# Designing a minibinder against a HicB family protein from Clostridia

Target, HicB family protein: MRNVYPVYFTKTEKNILVEVPDFDILTEGRDMNEAIDMARDAIELKCISMEDDKEDIPDPSRITELDISSGTFAEEGETIVSFVDVDSAEYRRKIDTRTVRRNVALPSWLNYEAGYFAHCI

Starting binder: EELYRLRAEKYEDPDDGEDKWLIAVVDENGEEVAAWDEADMPIKEMLDKAEEEYDSPFVRFFVEPLRKLFR

Predicted starting complex, target first:
């Protein structure tokens, strides 16, 4: 799948806060290059997960449908909207992310099993 | 010296139809090294763990606004 999604970028003193309204994704980057990369990676990972679950990928919102002032980070600084291109088919070839995403269910007790993560490396 | 970034995503839990949040930690290489899910613990606890276990200036600047959201 290839598409272009609108993304909110909010610059603060230390970082850039990122929101992808069509997917309800929040992330961050050290600078604009990293913020765009983090947005792209997050959207592509979500798309792969939805494709595997046979879910429909959200269509990109039109700018006129978005209310930037209601964004999660609207009070943290000035927000701009820019578009991020995604290619989930290309991303899938590059990364087997299902193992990493499935670590989502790591309970807090698993952090005592630091050897578990070292063993997986 | 590790440089961590957080990602949070909202999803609809298929078991109960409610919106829930996932928080993942991404390392310098773009790999997810930890994650927590609201299906398993309260969001406040997830944010506490992220700050305690992955202490970074960037993590704090991301977590602070999220605590406002999840009051």
């Amino acid at each position: 799948m290839r598409n272009v999604y609108p993304v909110y970028f909010t610059k603060t003193e230390k970082n850039i806060l990122v929101e992808v309204p069509d997917f309800d994704i929040l992330t961050e980057g050290r600078d604009m290059n990293e913020a765009i990369d983090m947005a792209r990676d997050a959207i592509e990972l979500k798309c792969i997960s939805m494709e595997d679950d046979k879910e429909d990928i959200p269509d990109p919102s039109r700018i006129t449908e978005l209310d930037i002032s209601s964004g999660t980070f609207a009070e943290e600084g000035e927000t701009i909207v820019s578009f991020v291109d995604v290619d989930s088919a290309e991303y899938r070839r590059k990364i087997d992310t299902r193992t990493v995403r499935r670590n989502v269910a790591l309970p807090s007790w698993l952090n005592y099993e630091a050897g578990y993560f070292a063993h997986c490396i | 010296e590790e440089l961590y970034r957080l990602r949070a995503e909202k999803y609809e839990d298929p078991d109960d139809g409610e919106d829930k949040w996932l928080i993942a930690v991404v390392d310098e290489n773009g790999e997810e090294v930890a994650a927590w899910d609201e299906a398993d613990m309260p969001i406040k606890e997830m944010l506490d763990k992220a700050e305690e276990e992955y202490d970074s200036p960037f993590v704090r600047f991301f977590v602070e606004p999220l605590r406002k959201l999840f009051r």

All structures and binding changes described here are computational predictions, not experimental observations.

## Trial 1: V26L and F58I

The V26L/F58I variant shows better predicted binding than the starting design. On the binder's second strand, Leu26 meets target Met38, as valine did. On its second helix, Ile58 keeps the phenylalanine's contacts with target Asn15 and Arg30 and adds Glu28. The binder moves, and its Arg5 leaves target Arg30. Either change could be responsible, and both carry forward as the reference.

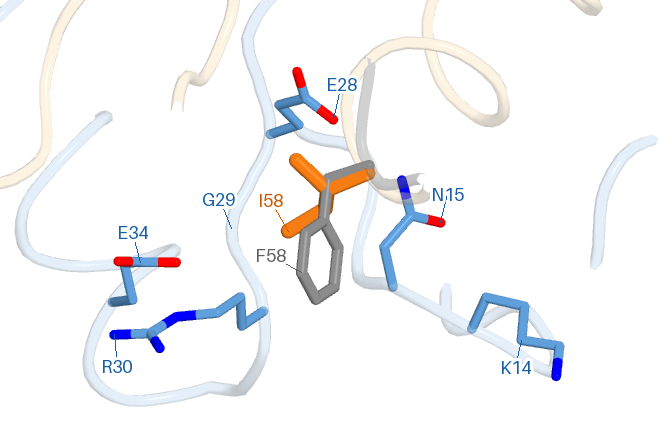
F58I near target Asn15, Glu28 and Arg30, with the old side chain gray, the new one orange and target residues blue. Only one of the repeated predictions is pictured each time, with dashes for its possible hydrogen bonds; the text goes by what most predictions agree on, which may be fewer bonds.

## Trial 2: L3M and E9K

The predicted binding verdict on L3M with E9K: greatly worsened. Glu9, on the binder's first strand, forms a salt bridge with target Lys46; Lys9 puts a positive charge there instead, probably causing repulsion. In a binder loop, Met3 only grazes target Arg30, where leucine rested. The binder resettles, gaining helix contacts but losing several along its strands. Neither change is kept.

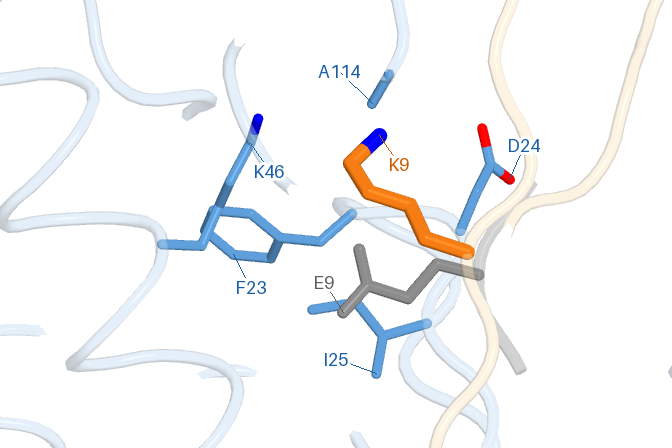
E9K near target Asp24, Ile25 and Lys46.

## Trial 3: R7E and K10H

Against the reference, R7E with K10H is predicted to lose heavily on binding. In the reference's first strand, Arg7 lies across target Ile25, Thr27 and Ala42, while Lys10 pairs backbone to backbone with target Asp24. Glutamate may cover that largely nonpolar patch poorly, but the variant cannot be placed reliably, so no new contacts test the idea. The reference stands.

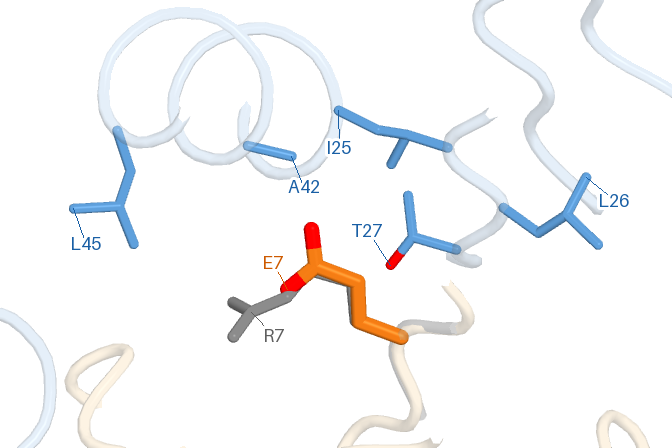
R7E with target Ile25, Thr27 and Ala42.

## Trial 4: A8W and F61W

The A8W/F61W variant is modelled as a far weaker binder than the reference. Binder Ala8 pairs its backbone with target Leu26, and Phe61 on the second helix leans against target Lys14. Tryptophan may be too bulky at either site, though the variant's placement is too uncertain to tell. Both are dropped.

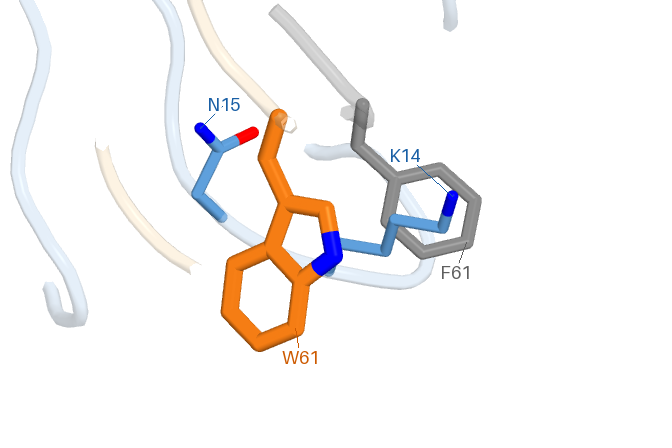
F61W with target Lys14 and Asn15.

## Trial 5: L6Q and K68Y

The computed binding call for L6Q with K68Y is a large loss. Binder Gln6 preserves the first strand's backbone hydrogen bonds to target Thr27 and Glu28 and adds a side-chain bond to Glu28. On the helix, Tyr68 gives up lysine's salt bridge to target Glu76 and merely brushes Glu75. That lost charge pair may outweigh the new bond, although the binder also moves. Neither is kept.

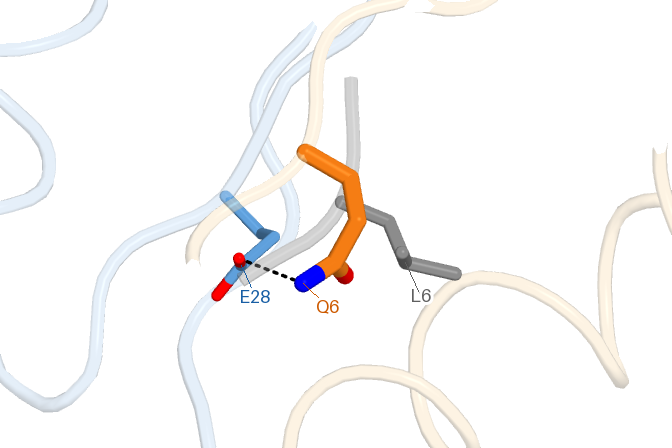
L6Q beside target Glu28.

## Trial 6: L26D and K68R

With L26D and K68R, predicted affinity falls sharply. Binder Arg68 retains the salt bridge to target Glu76, so suspicion falls on Asp26, a charged replacement that nearly loses leucine's hydrophobic contact with target Met38. As the binder repositions, its Arg7 leaves target Ile25 and Ala42, and its Glu9 loses the bridge to Lys46. The reference stands.

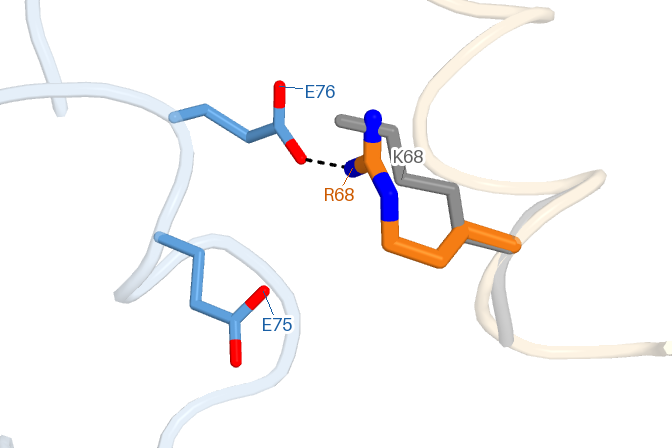
K68R near target Glu75 and Glu76, with the old binder laid onto the new pose.

## Trial 7: L3K, E9Y and W21Y

The L3K/E9Y/W21Y variant shows poorer predicted binding. Binder Lys3 loses leucine's contact with target Arg30, perhaps through charge repulsion. Tyr9 trades the salt bridge to target Lys46 for contact with Ile25, and on the second strand Tyr21 scarcely reaches target Leu26, which the larger tryptophan covered. Any of these losses could matter, and none of the changes is kept.

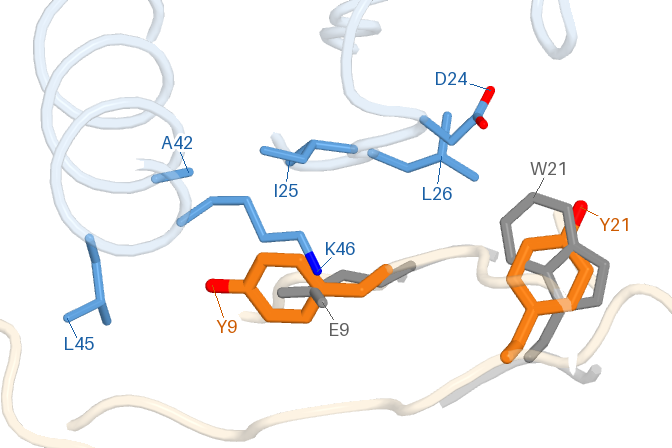
E9Y and W21Y with target Ile25, Leu26 and Lys46.

## Trial 8: L26I and P65V

For L26I with P65V, the verdict is improved predicted binding. Binder Ile26 stays against target Met38. Val65 keeps proline's contacts with target Phe73 and Glu76 and adds Leu17, while binder Phe61 and Leu69 gain target Asn15 and Thr72, respectively. Replacing a helical proline plausibly seats the helix better, though Ile26 may contribute. This variant becomes the reference.

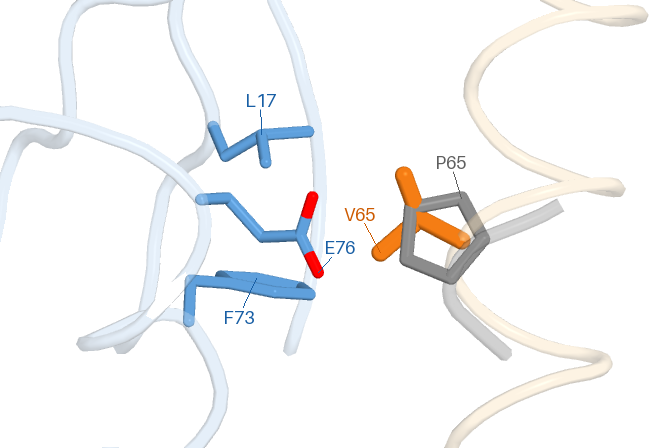
P65V near target Leu17, Phe73 and Glu76, with the old binder superposed on the new pose.

## Trial 9: D15N, E31N and F61L

Against the reference, D15N/E31N/F61L likely wins on predicted binding. Binder loop position 15 has no lasting target contact before or after, and Asn31, also in a loop, exchanges a salt bridge to target Arg98 for a glancing touch on Thr99. Leu61 keeps target Lys14 and Asn15 but loses Thr12. These contacts do not explain the gain. All three changes enter the reference.

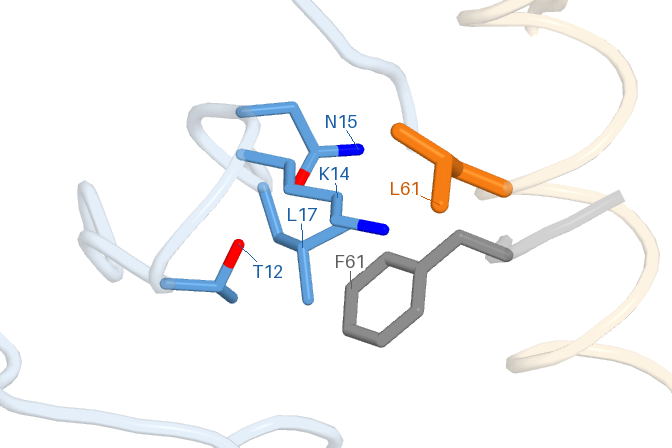
F61L near target Thr12, Lys14 and Asn15.

## Trial 10: F62N and L69Y

The F62N/L69Y variant is expected to be a much weaker binder than the reference. Binder Phe62 spans target Leu17, Leu26, Thr27, Glu28 and Phe73, whereas Asn62 reaches only Asn15 and Glu28, hydrogen bonding to both. Further along the helix, Tyr69 adds hydrogen bonds to target Thr72 and Glu76. The new polar bonds apparently cannot replace the ring's hydrophobic packing. Both changes are dropped.

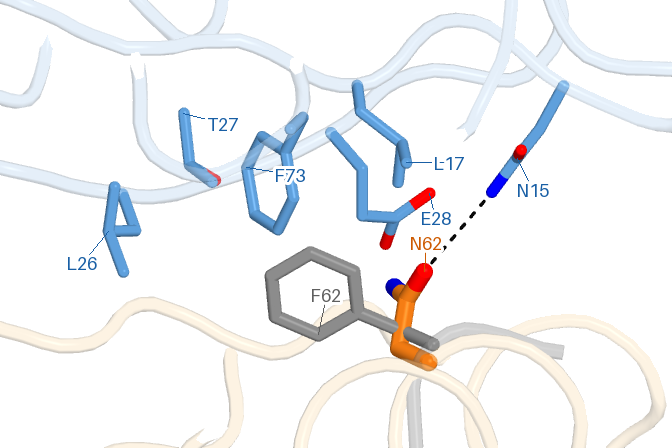
F62N among target Asn15, Leu17, Leu26, Glu28 and Phe73.

## Trial 11: L3D and E9T

The predicted binding call for L3D with E9T is essentially no change. Binder Asp3 turns a packing contact with target Arg30 into a salt bridge, while the short Thr9 loses the bridge to target Lys46. The effects may cancel, or both may be small. The reference stands.

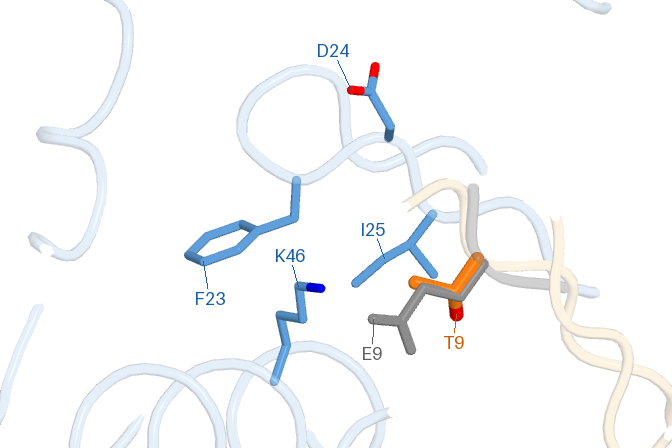
E9T near target Phe23, Asp24, Ile25 and Lys46.

## Trial 12: L22I, I58Y and F62L

With L22I, I58Y and F62L, modelled affinity falls. Binder Leu62 keeps target Thr27, Glu28 and Phe73 but loses Leu17 and Leu26, suggesting that it underfills the site. Tyr58 gives up target Glu28 and Gly29, and second-strand position 22 hardly engages the target either way. None is kept.

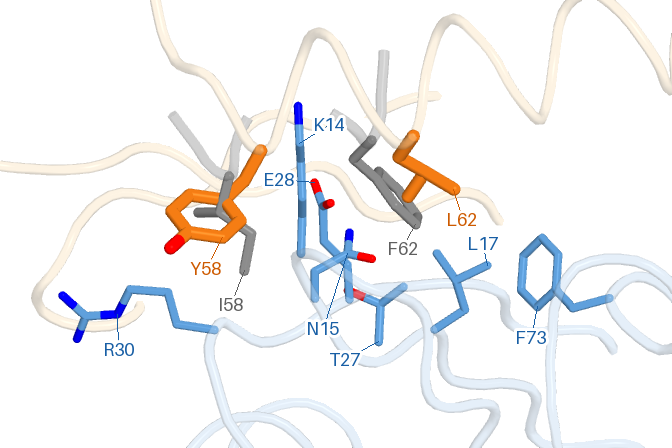
F62L and I58Y with target Asn15, Leu17, Glu28, Arg30 and Phe73.

## Trial 13: R5Y and R7G

The R5Y/R7G variant shows far poorer predicted binding. Binder Tyr5 still meets target Met38 but replaces arginine's salt bridge to Glu34 with a hydrogen bond. Gly7 has no side chain to cover target Ile25, Thr27 and Ala42, and may loosen the first strand. The binder moves and sheds helix contacts too. Both changes are dropped.

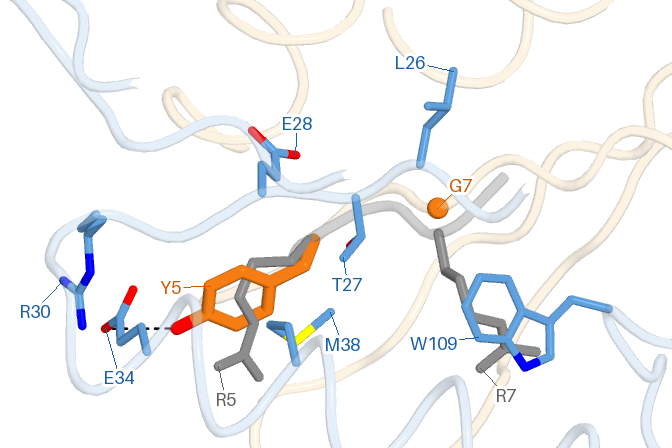
R5Y and R7G with target Thr27, Glu28, Glu34 and Met38.

## Trial 14: A34L and V59R

The computed verdict on A34L with V59R is much worse binding. Ala34 on the binder's third strand only skims target Asn103, as helix residue Val59 does target Glu28, and neither replacement holds a contact. The damage may be indirect: the binder repositions, and its Ile58 loses target Glu28, Gly29 and Arg30. The reference stands.

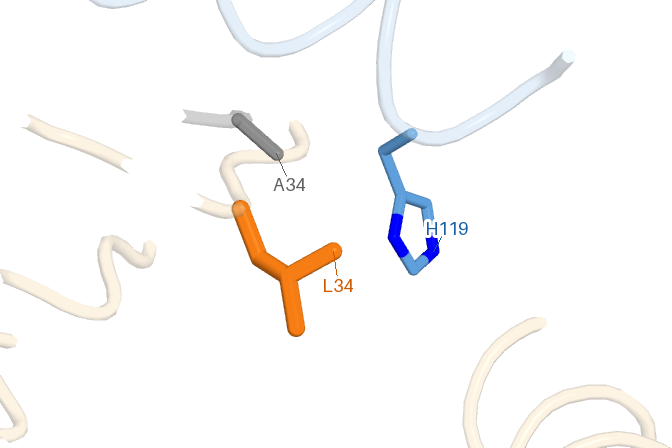
A34L with target His119, the old binder overlaid on the new pose.

## Trial 15: L22I, P57E and L69K

Against the reference, L22I/P57E/L69K likely ties on predicted binding. Two previously unengaged binder positions find partners: Ile22 meets target Trp109, and Glu57 forms a salt bridge with Lys14. Binder Lys69 stays on target Thr72 and adds a bridge to Glu76. However, binder Ile58 slips off target Asn15 and Gly29, possibly offsetting the gains. None is kept.

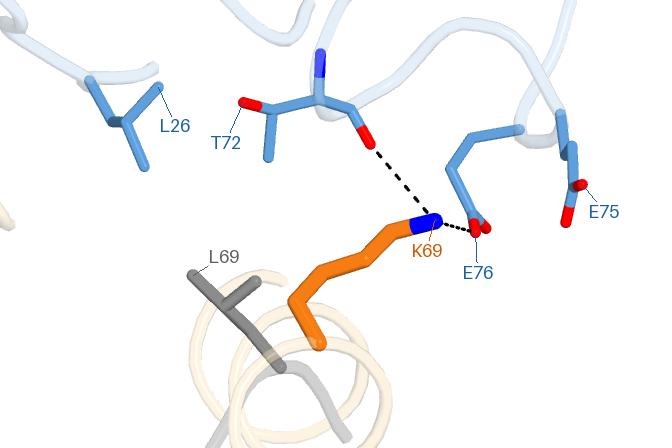
L69K near target Thr72, Glu75 and Glu76.

## Trial 16: D40L and I58Y

The D40L/I58Y variant is about level with the reference in predicted binding. Binder loop position 40 makes no persistent contact in either form. Tyr58 holds target Asn15 and Arg30 but loses Glu28 and Gly29. Tyrosine thus seems tolerated, pointing to F62L as the likelier cost in trial 12. The reference stands.

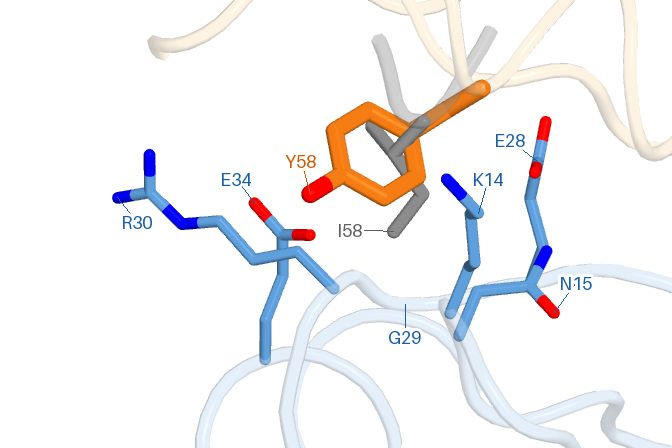
I58Y near target Asn15, Glu28, Gly29 and Arg30.

## Trial 17: L61Y and L66E

The modelled binding call for L61Y with L66E is a large loss. On the helix, Tyr61 keeps target Lys14 and Asn15 and adds Thr12. Glu66, like the leucine before it, makes only faint contact, but brings a charge beside hydrophobic target Leu26 and Phe73, which is probably costly. The binder moves, its Arg7 losing target Ile25. Neither change is kept.

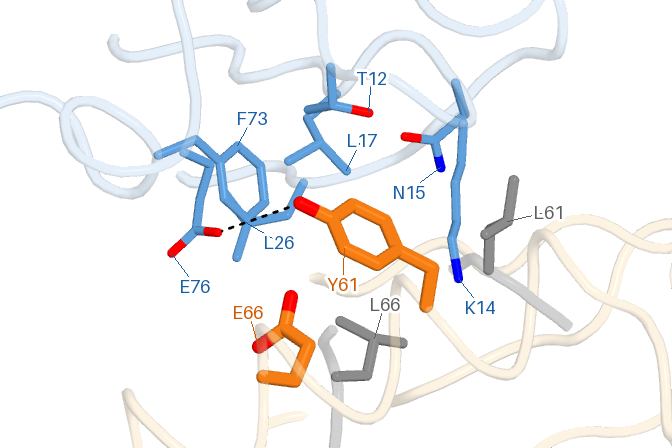
L61Y and L66E with target Thr12, Lys14, Asn15, Leu26 and Phe73.

## The best design

The trial 9 design is best overall, with far better predicted binding than the start. It carries D15N, V26I, E31N, F58I, F61L and P65V.

Final binder: EELYRLRAEKYEDPNDGEDKWLIAVIDENGNEVAAWDEADMPIKEMLDKAEEEYDSPIVRLFVEVLRKLFR

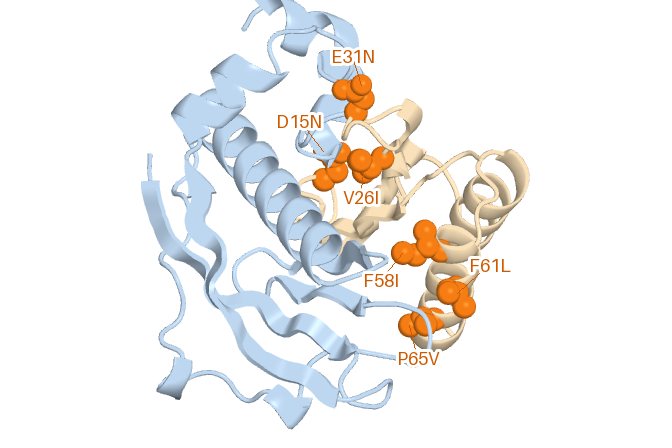
The final complex, with the target pale blue, the binder pale orange and side chains that differ from the start as orange spheres.

## What this target wants from a binder

The predictions favor a strand whose backbone, at binder positions 6, 8 and 10, hydrogen bonds along target Asp24 to Glu28. Its preferred side chains are Arg5, paired with target Glu34, and the long Arg7, covering target Ile25, Thr27 and Ala42. Binder Glu9 suits target Lys46, though threonine serves when accompanied by Asp3. On the second strand, they favor Trp21 against target Leu26 and an aliphatic residue at binder position 26 against target Met38.

On the helix, they favor Phe62 and Val65 over target Leu17 and Phe73, supported by Ile58 and Leu61 near target Asn15, with Lys68 opposite target Glu76.

Because the changes came in groups, these preferences are inferences. The predictions argue against a positive charge at binder position 9, acids at 7, 26 or 66, smaller side chains at 7 or 62, and added bulk at the pairs 8 and 61 or 34 and 59. Extra hydrogen bonds and salt bridges bring no assured predicted gain when existing packing is lost along the way.